The nanobody covered a surface of a BLUF domain-containing protein from Hyphomonas where largely hydrophobic β-strands meet a helical stretch near the C-terminus and its neighbouring loops. All structures and binding effects described here were predicted by computation, and none was measured.

Target sequence: MFRLIYVSTAKFGLAETDLSNILEEATTANAQRGITGALLFNGLNFLQLLEGEQRDVRETYQRIVRDPRHTSVVTILQEDADERVFPDWSMQLKARPSTANPDFGDGTDFSDVTGRGMPEHLSRIFGNFDTLKG

Starting nanobody sequence: EVQLLESGGGEVQPGGSLRLSCAASGFTDEVILMSWYRQAPGKQREWVSTIFDDGTAHYAESVKGRFTISRDNAKNTLYLQMSSLRAEDTAVYYCAALTINYRDGNFLLYWGQGTLVTVKP

Backbone model:
Amino acid sequence: MFRLIYVSTAKFGLAETDLSNILEEATTANAQRGITGALLFNGLNFLQLLEGEQRDVRETYQRIVRDPRHTSVVTILQEDADERVFPDWSMQLKARPSTANPDFGDGTDFSDVTGRGMPEHLSRIFGNFDTLKG
Amino acid sequence: EVQLLESGGGEVQPGGSLRLSCAASGFTDEVILMSWYRQAPGKQREWVSTIFDDGTAHYAESVKGRFTISRDNAKNTLYLQMSSLRAEDTAVYYCAALTINYRDGNFLLYWGQGTLVTVKP
């Protein structure tokens, strides 16, 4: 299994319909390619984990880099892994409201992402992302 | 003021070695990882390697087995030992640090100015 994590900056003025469209598009495409993962949005940044076959993950990442709904897309990590962290999620979007978009997401913590068993380095990345207050 | 200052770049023959350093200072937020990136002329910046504060390291496939990232946490200095260098490794190498800013809640990515590595054809 191959895993890739990136962070990016959402475009200014991102609408709730953009988030809904991102989730729908990702869920459909990832299921077809055997990609699993999670997409977190804290009101300012996206953090995404993608896992699957290396070629499929890399091709998916290239499409993500070109997506106009965010900028400054930066790979944090690529690694081989024995197991998926999110084997049951084609993609799960977790979002918190921001000052600019107070009605976004479910407005709660990322506990069903950060509460999963994962290697310590991943747990730290997702845990730090969960400390943000929108 | 946050600063990342790279050094150690230069010209080298194919198969040669270089050691890059990145001195980090001025951080008041927690640094959760440090990384090396590179940008060849006319290309997009690409990820090379990441190291976490516990010393866990990861590498791009193109450099795995040839490059070693390390960090002296006490001195906030990041290193990249490069060996078996090839012409395609010619690039400006950038140090980066990812922090969380508790005041406004952002992940912040800080960049150095870069150091040039030239592998002669």

Residues are numbered sequentially along each chain, not by an antibody scheme. In the starting design, binder Leu33, Tyr37, Trp47, Thr50 and Leu109 lined the target strand running from Val74 to Gln78. In CDR2, Phe52 and Asp53 met the target helix bearing His121, Arg124 and Ile125, while His58 spanned strand and helix. In CDR3, Ile100 and Phe107 lay around target Asn128, and Asn106 rested against target Leu44.

The first variant, Thr50→Ser/Asp53→Ser, was predicted to bind far more weakly than the starting design. Thr50 had hydrogen-bonded to the backbone of target Ile76, and Asp53 had formed a salt bridge with target Arg124. The variant could not be placed reliably on the target. Serine keeps a hydroxyl but lacks threonine's methyl group and aspartate's charge, and either loss may have mattered.

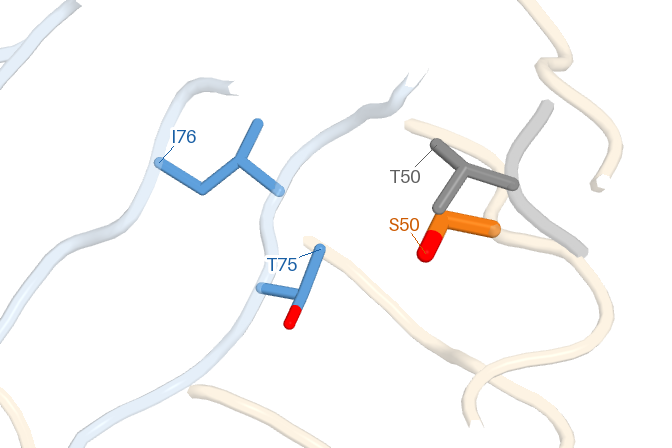
Thr50→Ser beside target Thr75 and Ile76, with the old side chain in gray, the new one in orange and target residues in blue. These views use one predicted model apiece and draw its polar contacts as dashes; the text goes by what most predictions agree on, which may be fewer bonds.

Glu30→Leu/Leu98→Ile left predicted binding essentially unchanged and was not kept. Neither side chain at CDR1 position 30 made a lasting contact. In CDR3, Ile98 sat more closely against target Ile76 than leucine had, without evident benefit.

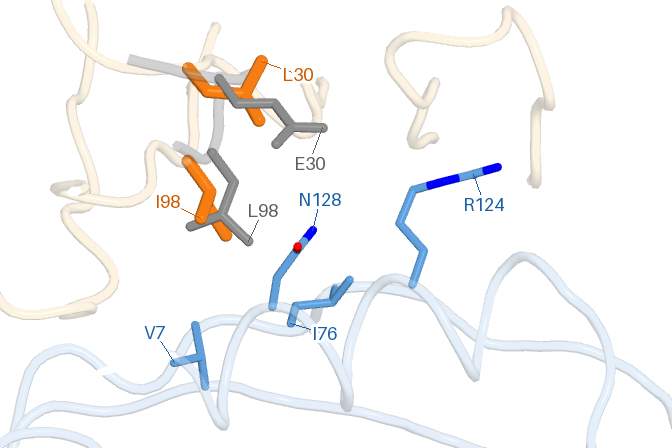
Glu30→Leu and Leu98→Ile with target Val7, Ile76, Arg124 and Asn128.

Asn106→Asp/Leu109→Asn underperformed the starting design by a wide margin in silico. The original CDR3 residues had leaned on target Leu44 and Val74, respectively, and the variant had no dependable binding mode. Placing a charge and an amide against these hydrocarbon side chains probably carried a desolvation cost.

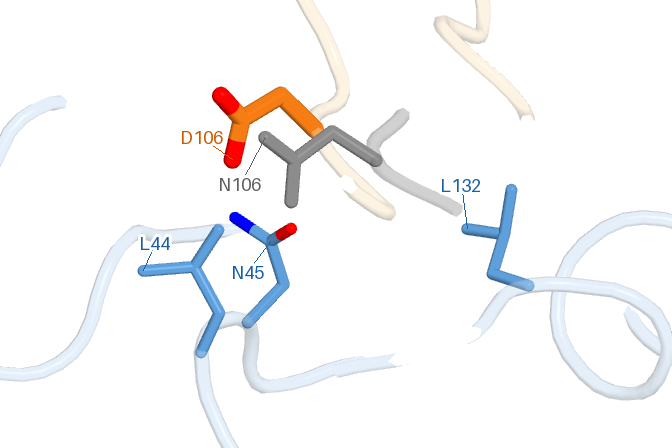
Asn106→Asp with target Leu44, Asn45 and Leu132.

Ile32→Gln/Asn106→Thr was expected to bind about as well as the starting design, which was retained. In CDR1, Ile32 had only grazed target Asn128, whereas glutamine lay against it and formed a hydrogen bond. Thr106 preserved the contact with target Leu44, and binder Phe52 reached target Leu77. The new hydrogen bond may merely have replaced bonds to water.

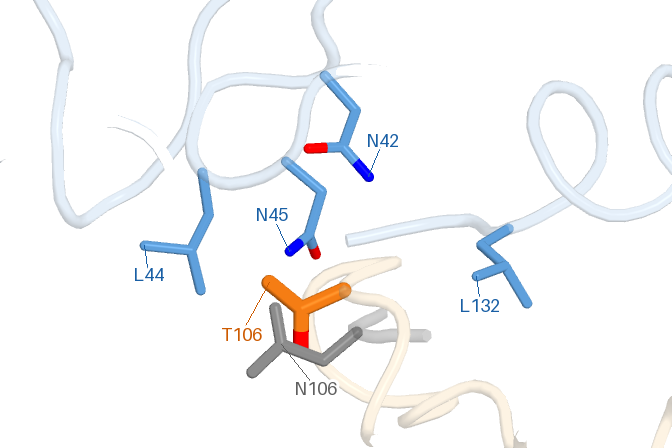
Asn106→Thr with target Asn42, Leu44, Asn45 and Leu132.

Phe52→His/Asp53→Gly was predicted to weaken binding. It replaced the phenyl ring that had covered target His121 and Ile125 with a more polar one, and removed the charge that had paired with target Arg124. No reliable complex emerged, and either substitution could have been responsible.

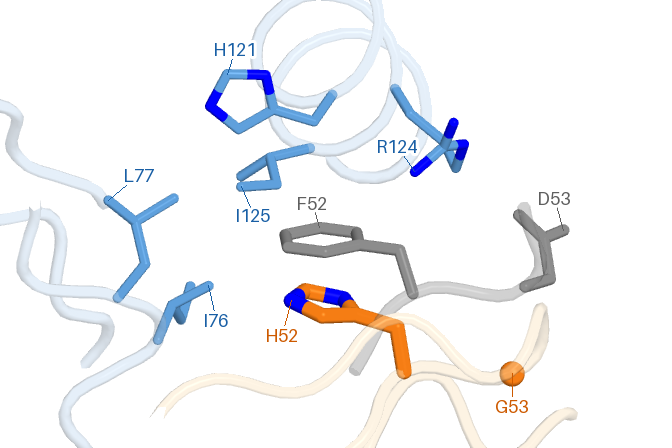
Phe52→His and Asp53→Gly with target Ile76, Leu77, His121, Arg124 and Ile125.

With Glu30→Tyr/Gly105→Glu, predicted binding stayed level, and the starting design again stood. Tyr30 brushed target Arg124 and Asn128, where glutamate had made no stable contact. In CDR3, Gly105 had lightly touched target Asn42 and Leu132, while Glu105 formed a backbone hydrogen bond to Asn42 and lay against Leu132 and Gly134. The contacts did not explain the lack of gain.

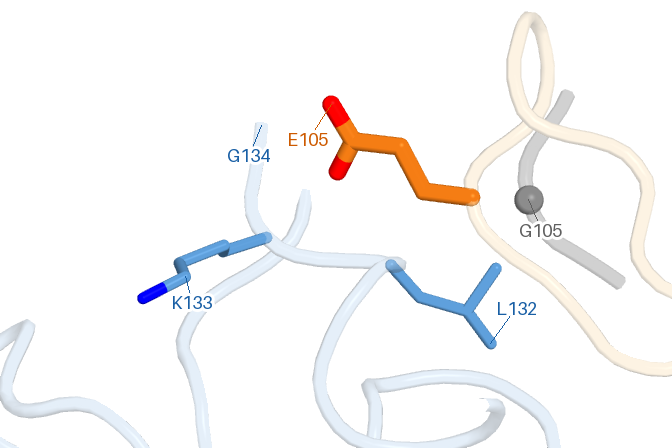
Gly105→Glu with target Leu132, Lys133 and Gly134.

The single substitution Asn106→Ala was predicted to strengthen binding and gave the best design so far. Asparagine had pressed against target Leu44, whereas alanine only skimmed Asn42, Leu44 and Asn45. Less contact was thus favored here, perhaps because a methyl group fitted beside this loop without crowding it or burying polar atoms.

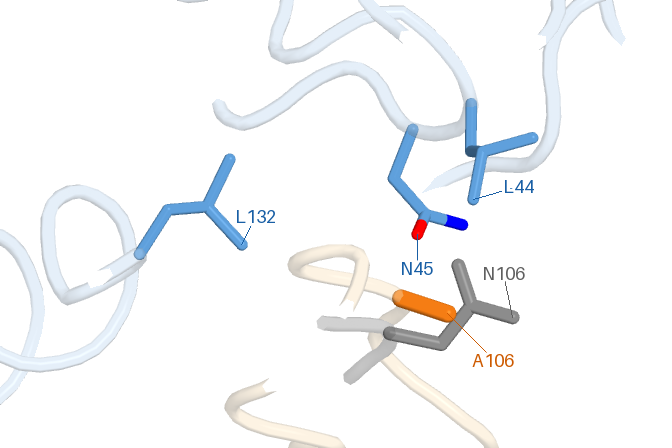
Asn106→Ala with target Leu44, Asn45 and Leu132.

Built on the Ala106 design, Leu33→Tyr/His58→Thr was expected to be a much weaker binder. Leu33 in CDR1 had rested on target Ile76, and His58 had bridged target Leu77 and His121. Tyrosine may have been too bulky for the first site or threonine too short for the second, but the modelled complex was too uncertain to tell.

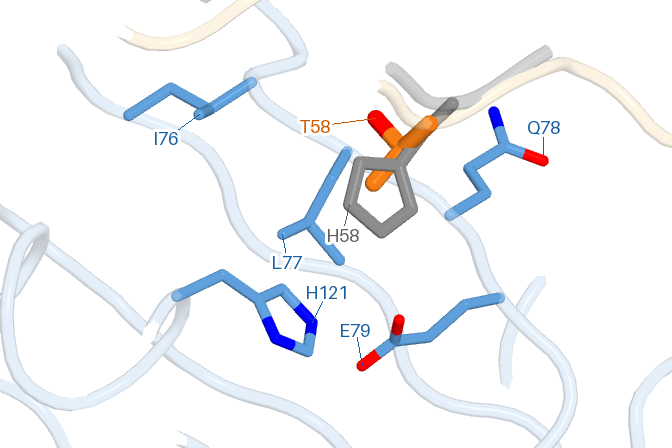
His58→Thr with target Ile76, Leu77, Gln78, Glu79 and His121.

Phe52→Arg/His58→Met was predicted to weaken binding severely. It removed the ring that had contacted target Ile125 and the one between target Leu77 and His121, and left no trustworthy binding mode. Flexible chains probably filled these sites poorly, and arginine would also have brought positive charge toward target Arg124.

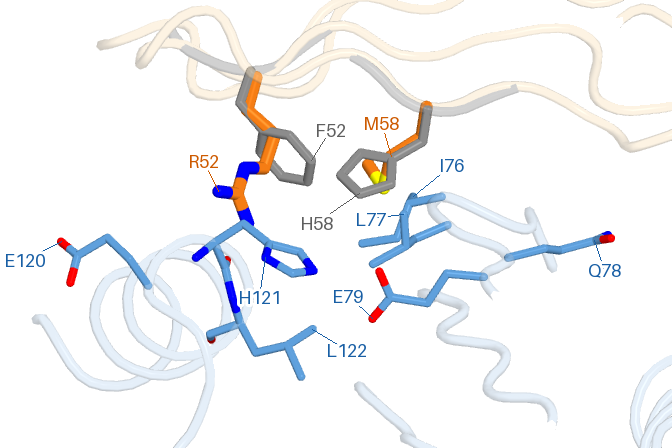
Phe52→Arg and His58→Met, laid onto the earlier design's pose, with target residues including Ile76, Leu77, Glu120 and His121.

Tyr102→Arg/Leu109→Phe outperformed the Ala106 design in silico, and both CDR3 substitutions were carried forward. Tyr102 had made only glancing contact with target Thr131 and Leu132, whereas arginine hydrogen-bonded to Asn128 and lay along Thr131. Phe109 kept leucine's contact with target Val74 and extended to Ile76. A long hydrogen-bond donor plausibly suited the polar helix residues, and a larger hydrophobe the strand, although their contributions were not separated.

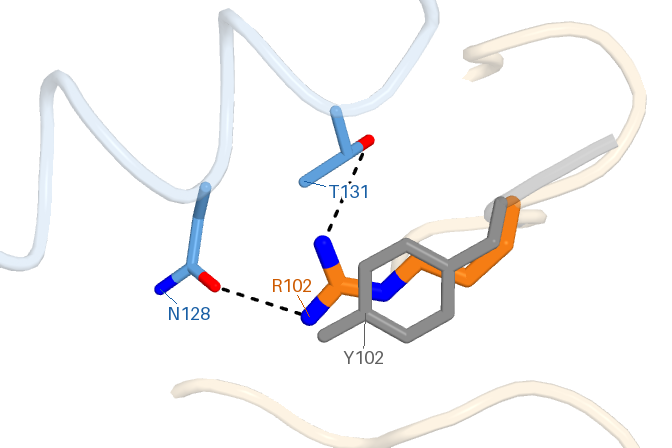
Tyr102→Arg with target Asn128 and Thr131.

With Ile32→Leu/Asp104→Leu added, the nanobody was predicted to bind more tightly and became the best design so far. Position 32 moved from target Asn128 to Arg124 and Ile125. In CDR3, Asp104 had sat against target Leu44, which Leu104 hardly reached. Binder Trp47 gained contact with target Ile76 and a hydrogen bond to its backbone, and Phe52 replaced His58 against target Leu77. Binder Arg102 and Phe109 lost their close packing with target Thr131 and Ile76, respectively. The gain could have reflected a better fit on the helix, removal of a charge beside Leu44, or this wider resettling.

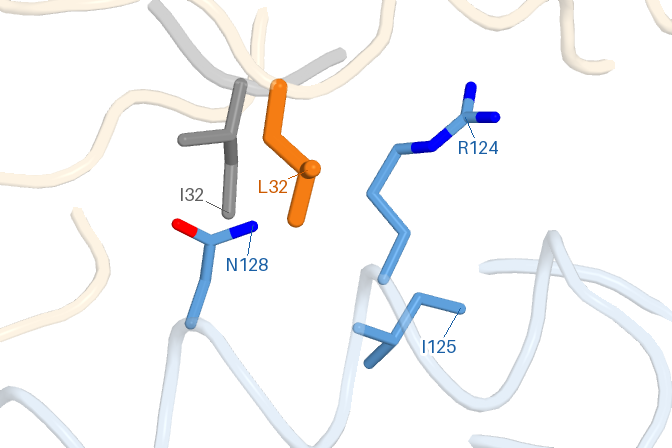
Ile32→Leu with target Arg124, Ile125 and Asn128.

Leu32→His/Arg102→Ser was expected to be a weaker binder than that design. His32 kept leucine's contacts with target Arg124 and Ile125 and added a hydrogen bond to Asn128. Ser102, however, made no lasting contact, whereas arginine had by then bonded to both target Asn128 and Thr131. Binder Trp47 and Phe52 lost their recent gains, while His58 and Phe109 recovered their earlier contacts. The loss of arginine's reach was a plausible cause, though it was not isolated.

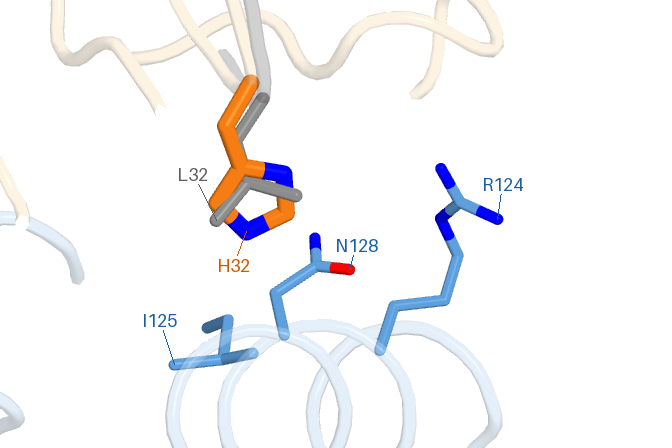
Leu32→His with target Arg124, Ile125 and Asn128.

Glu30→Arg made no appreciable difference to predicted binding and was not adopted. A faint contact with target Asn128 became a hydrogen bond, but binder Leu32 shifted from target Ile125 to Asn128, and Leu98 drew away from target Ile76. The polar gain and hydrophobic losses may have cancelled.

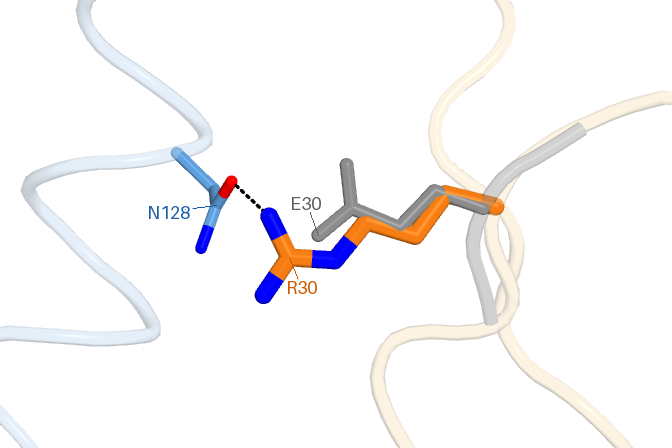
Glu30→Arg with target Asn128.

Ala106→Ser/Phe109→Ala underperformed the best design so far in silico. Ser106 lay closer against target Leu44, while Ala109 scarcely reached target Val74. Binder Tyr37 also lost its packing with Val74, and Leu32 left target Arg124 and Ile125. New contacts from binder Phe52, His58 and Leu98 to the target strands evidently did not compensate. Uncovering Val74 and returning a polar group to Leu44 could each have contributed.

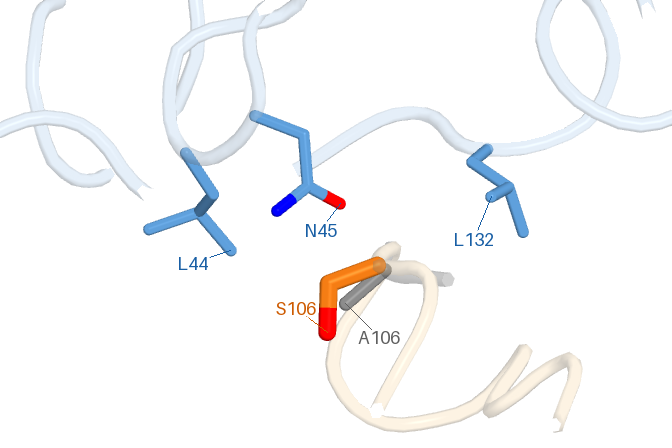
Ala106→Ser with target Leu44, Asn45 and Leu132.

Leu98→Ile/Gly105→Glu was predicted to bind more weakly than the best design so far. Ile98 preserved the contact with target Ile76. Glu105 kept the backbone hydrogen bond to target Asn42, lay against Leu132 and Lys133, and bonded to the Lys133 backbone. Binder His58 regained target Leu77, but Leu32, Tyr37 and Trp47 lost their packing with target Ile125, Val74 and Ile76, respectively. Both substitutions had been tolerated in other pairs on the starting design; here, gains at the rim may have come at the expense of central hydrophobic contacts.

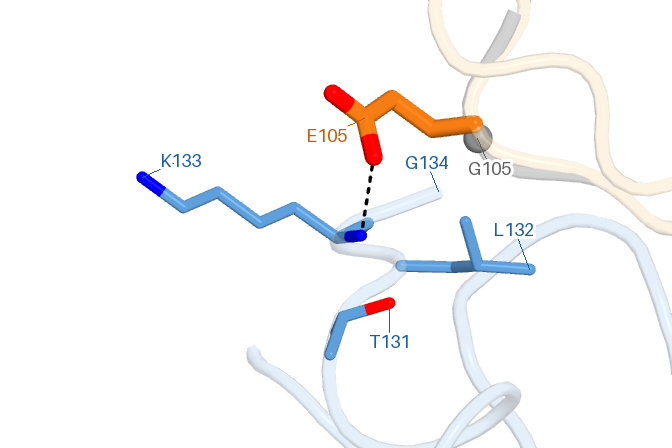
Gly105→Glu with target Thr131, Leu132, Lys133 and Gly134.

The best design overall carried Ile32→Leu/Tyr102→Arg/Asp104→Leu/Asn106→Ala/Leu109→Phe. It was predicted to bind far more tightly than the starting design, through a confidently modelled interface.

Final nanobody sequence: EVQLLESGGGEVQPGGSLRLSCAASGFTDEVLLMSWYRQAPGKQREWVSTIFDDGTAHYAESVKGRFTISRDNAKNTLYLQMSSLRAEDTAVYYCAALTINRRLGAFLFYWGQGTLVTVKP

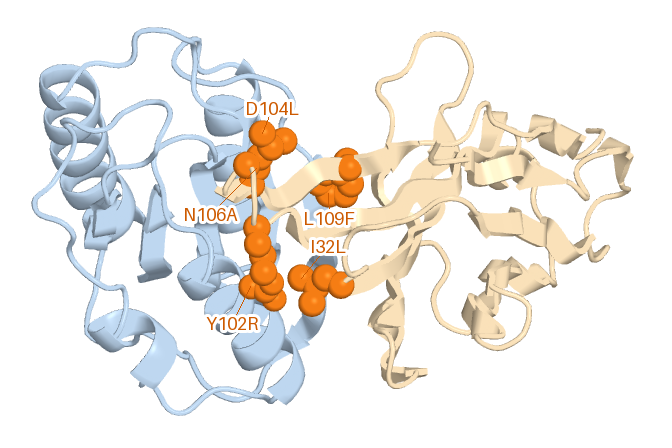
The final complex, with the target in pale blue, the binder in pale orange and the side chains that differ from the start as orange spheres.

Taken together, the predictions favored hydrophobic coverage of the target strand from Val74 to Gln78. Binder Tyr37, Phe109 and Trp111 surrounded Val74, and Leu33, Trp47 and Leu98 met Ile76, while Tyr37, Trp47 and Thr50 hydrogen-bonded to the strand's backbone. Along the target helix, the favored binder offered nonpolar Leu32, Phe52, Ile100 and Phe107, the ring of His58, an acid at position 53 for target Arg124, and a long donor at 102 for target Asn128 and Thr131. Beside target Leu44 it carried leucine at 104 and alanine at 106, the latter being the only gain traced to a single substitution.

The predictions disfavored variants that shortened binder positions 50 and 53, replaced the rings at 52 or 58, enlarged 33, truncated 102, or put a small or polar residue at 109, although all of this evidence came from paired substitutions. Position 30 tolerated varied side chains, and variants with extra hydrogen bonds from 30, 32 or 105 brought no predicted gain, so such bonds did not appear worth any loss of central packing.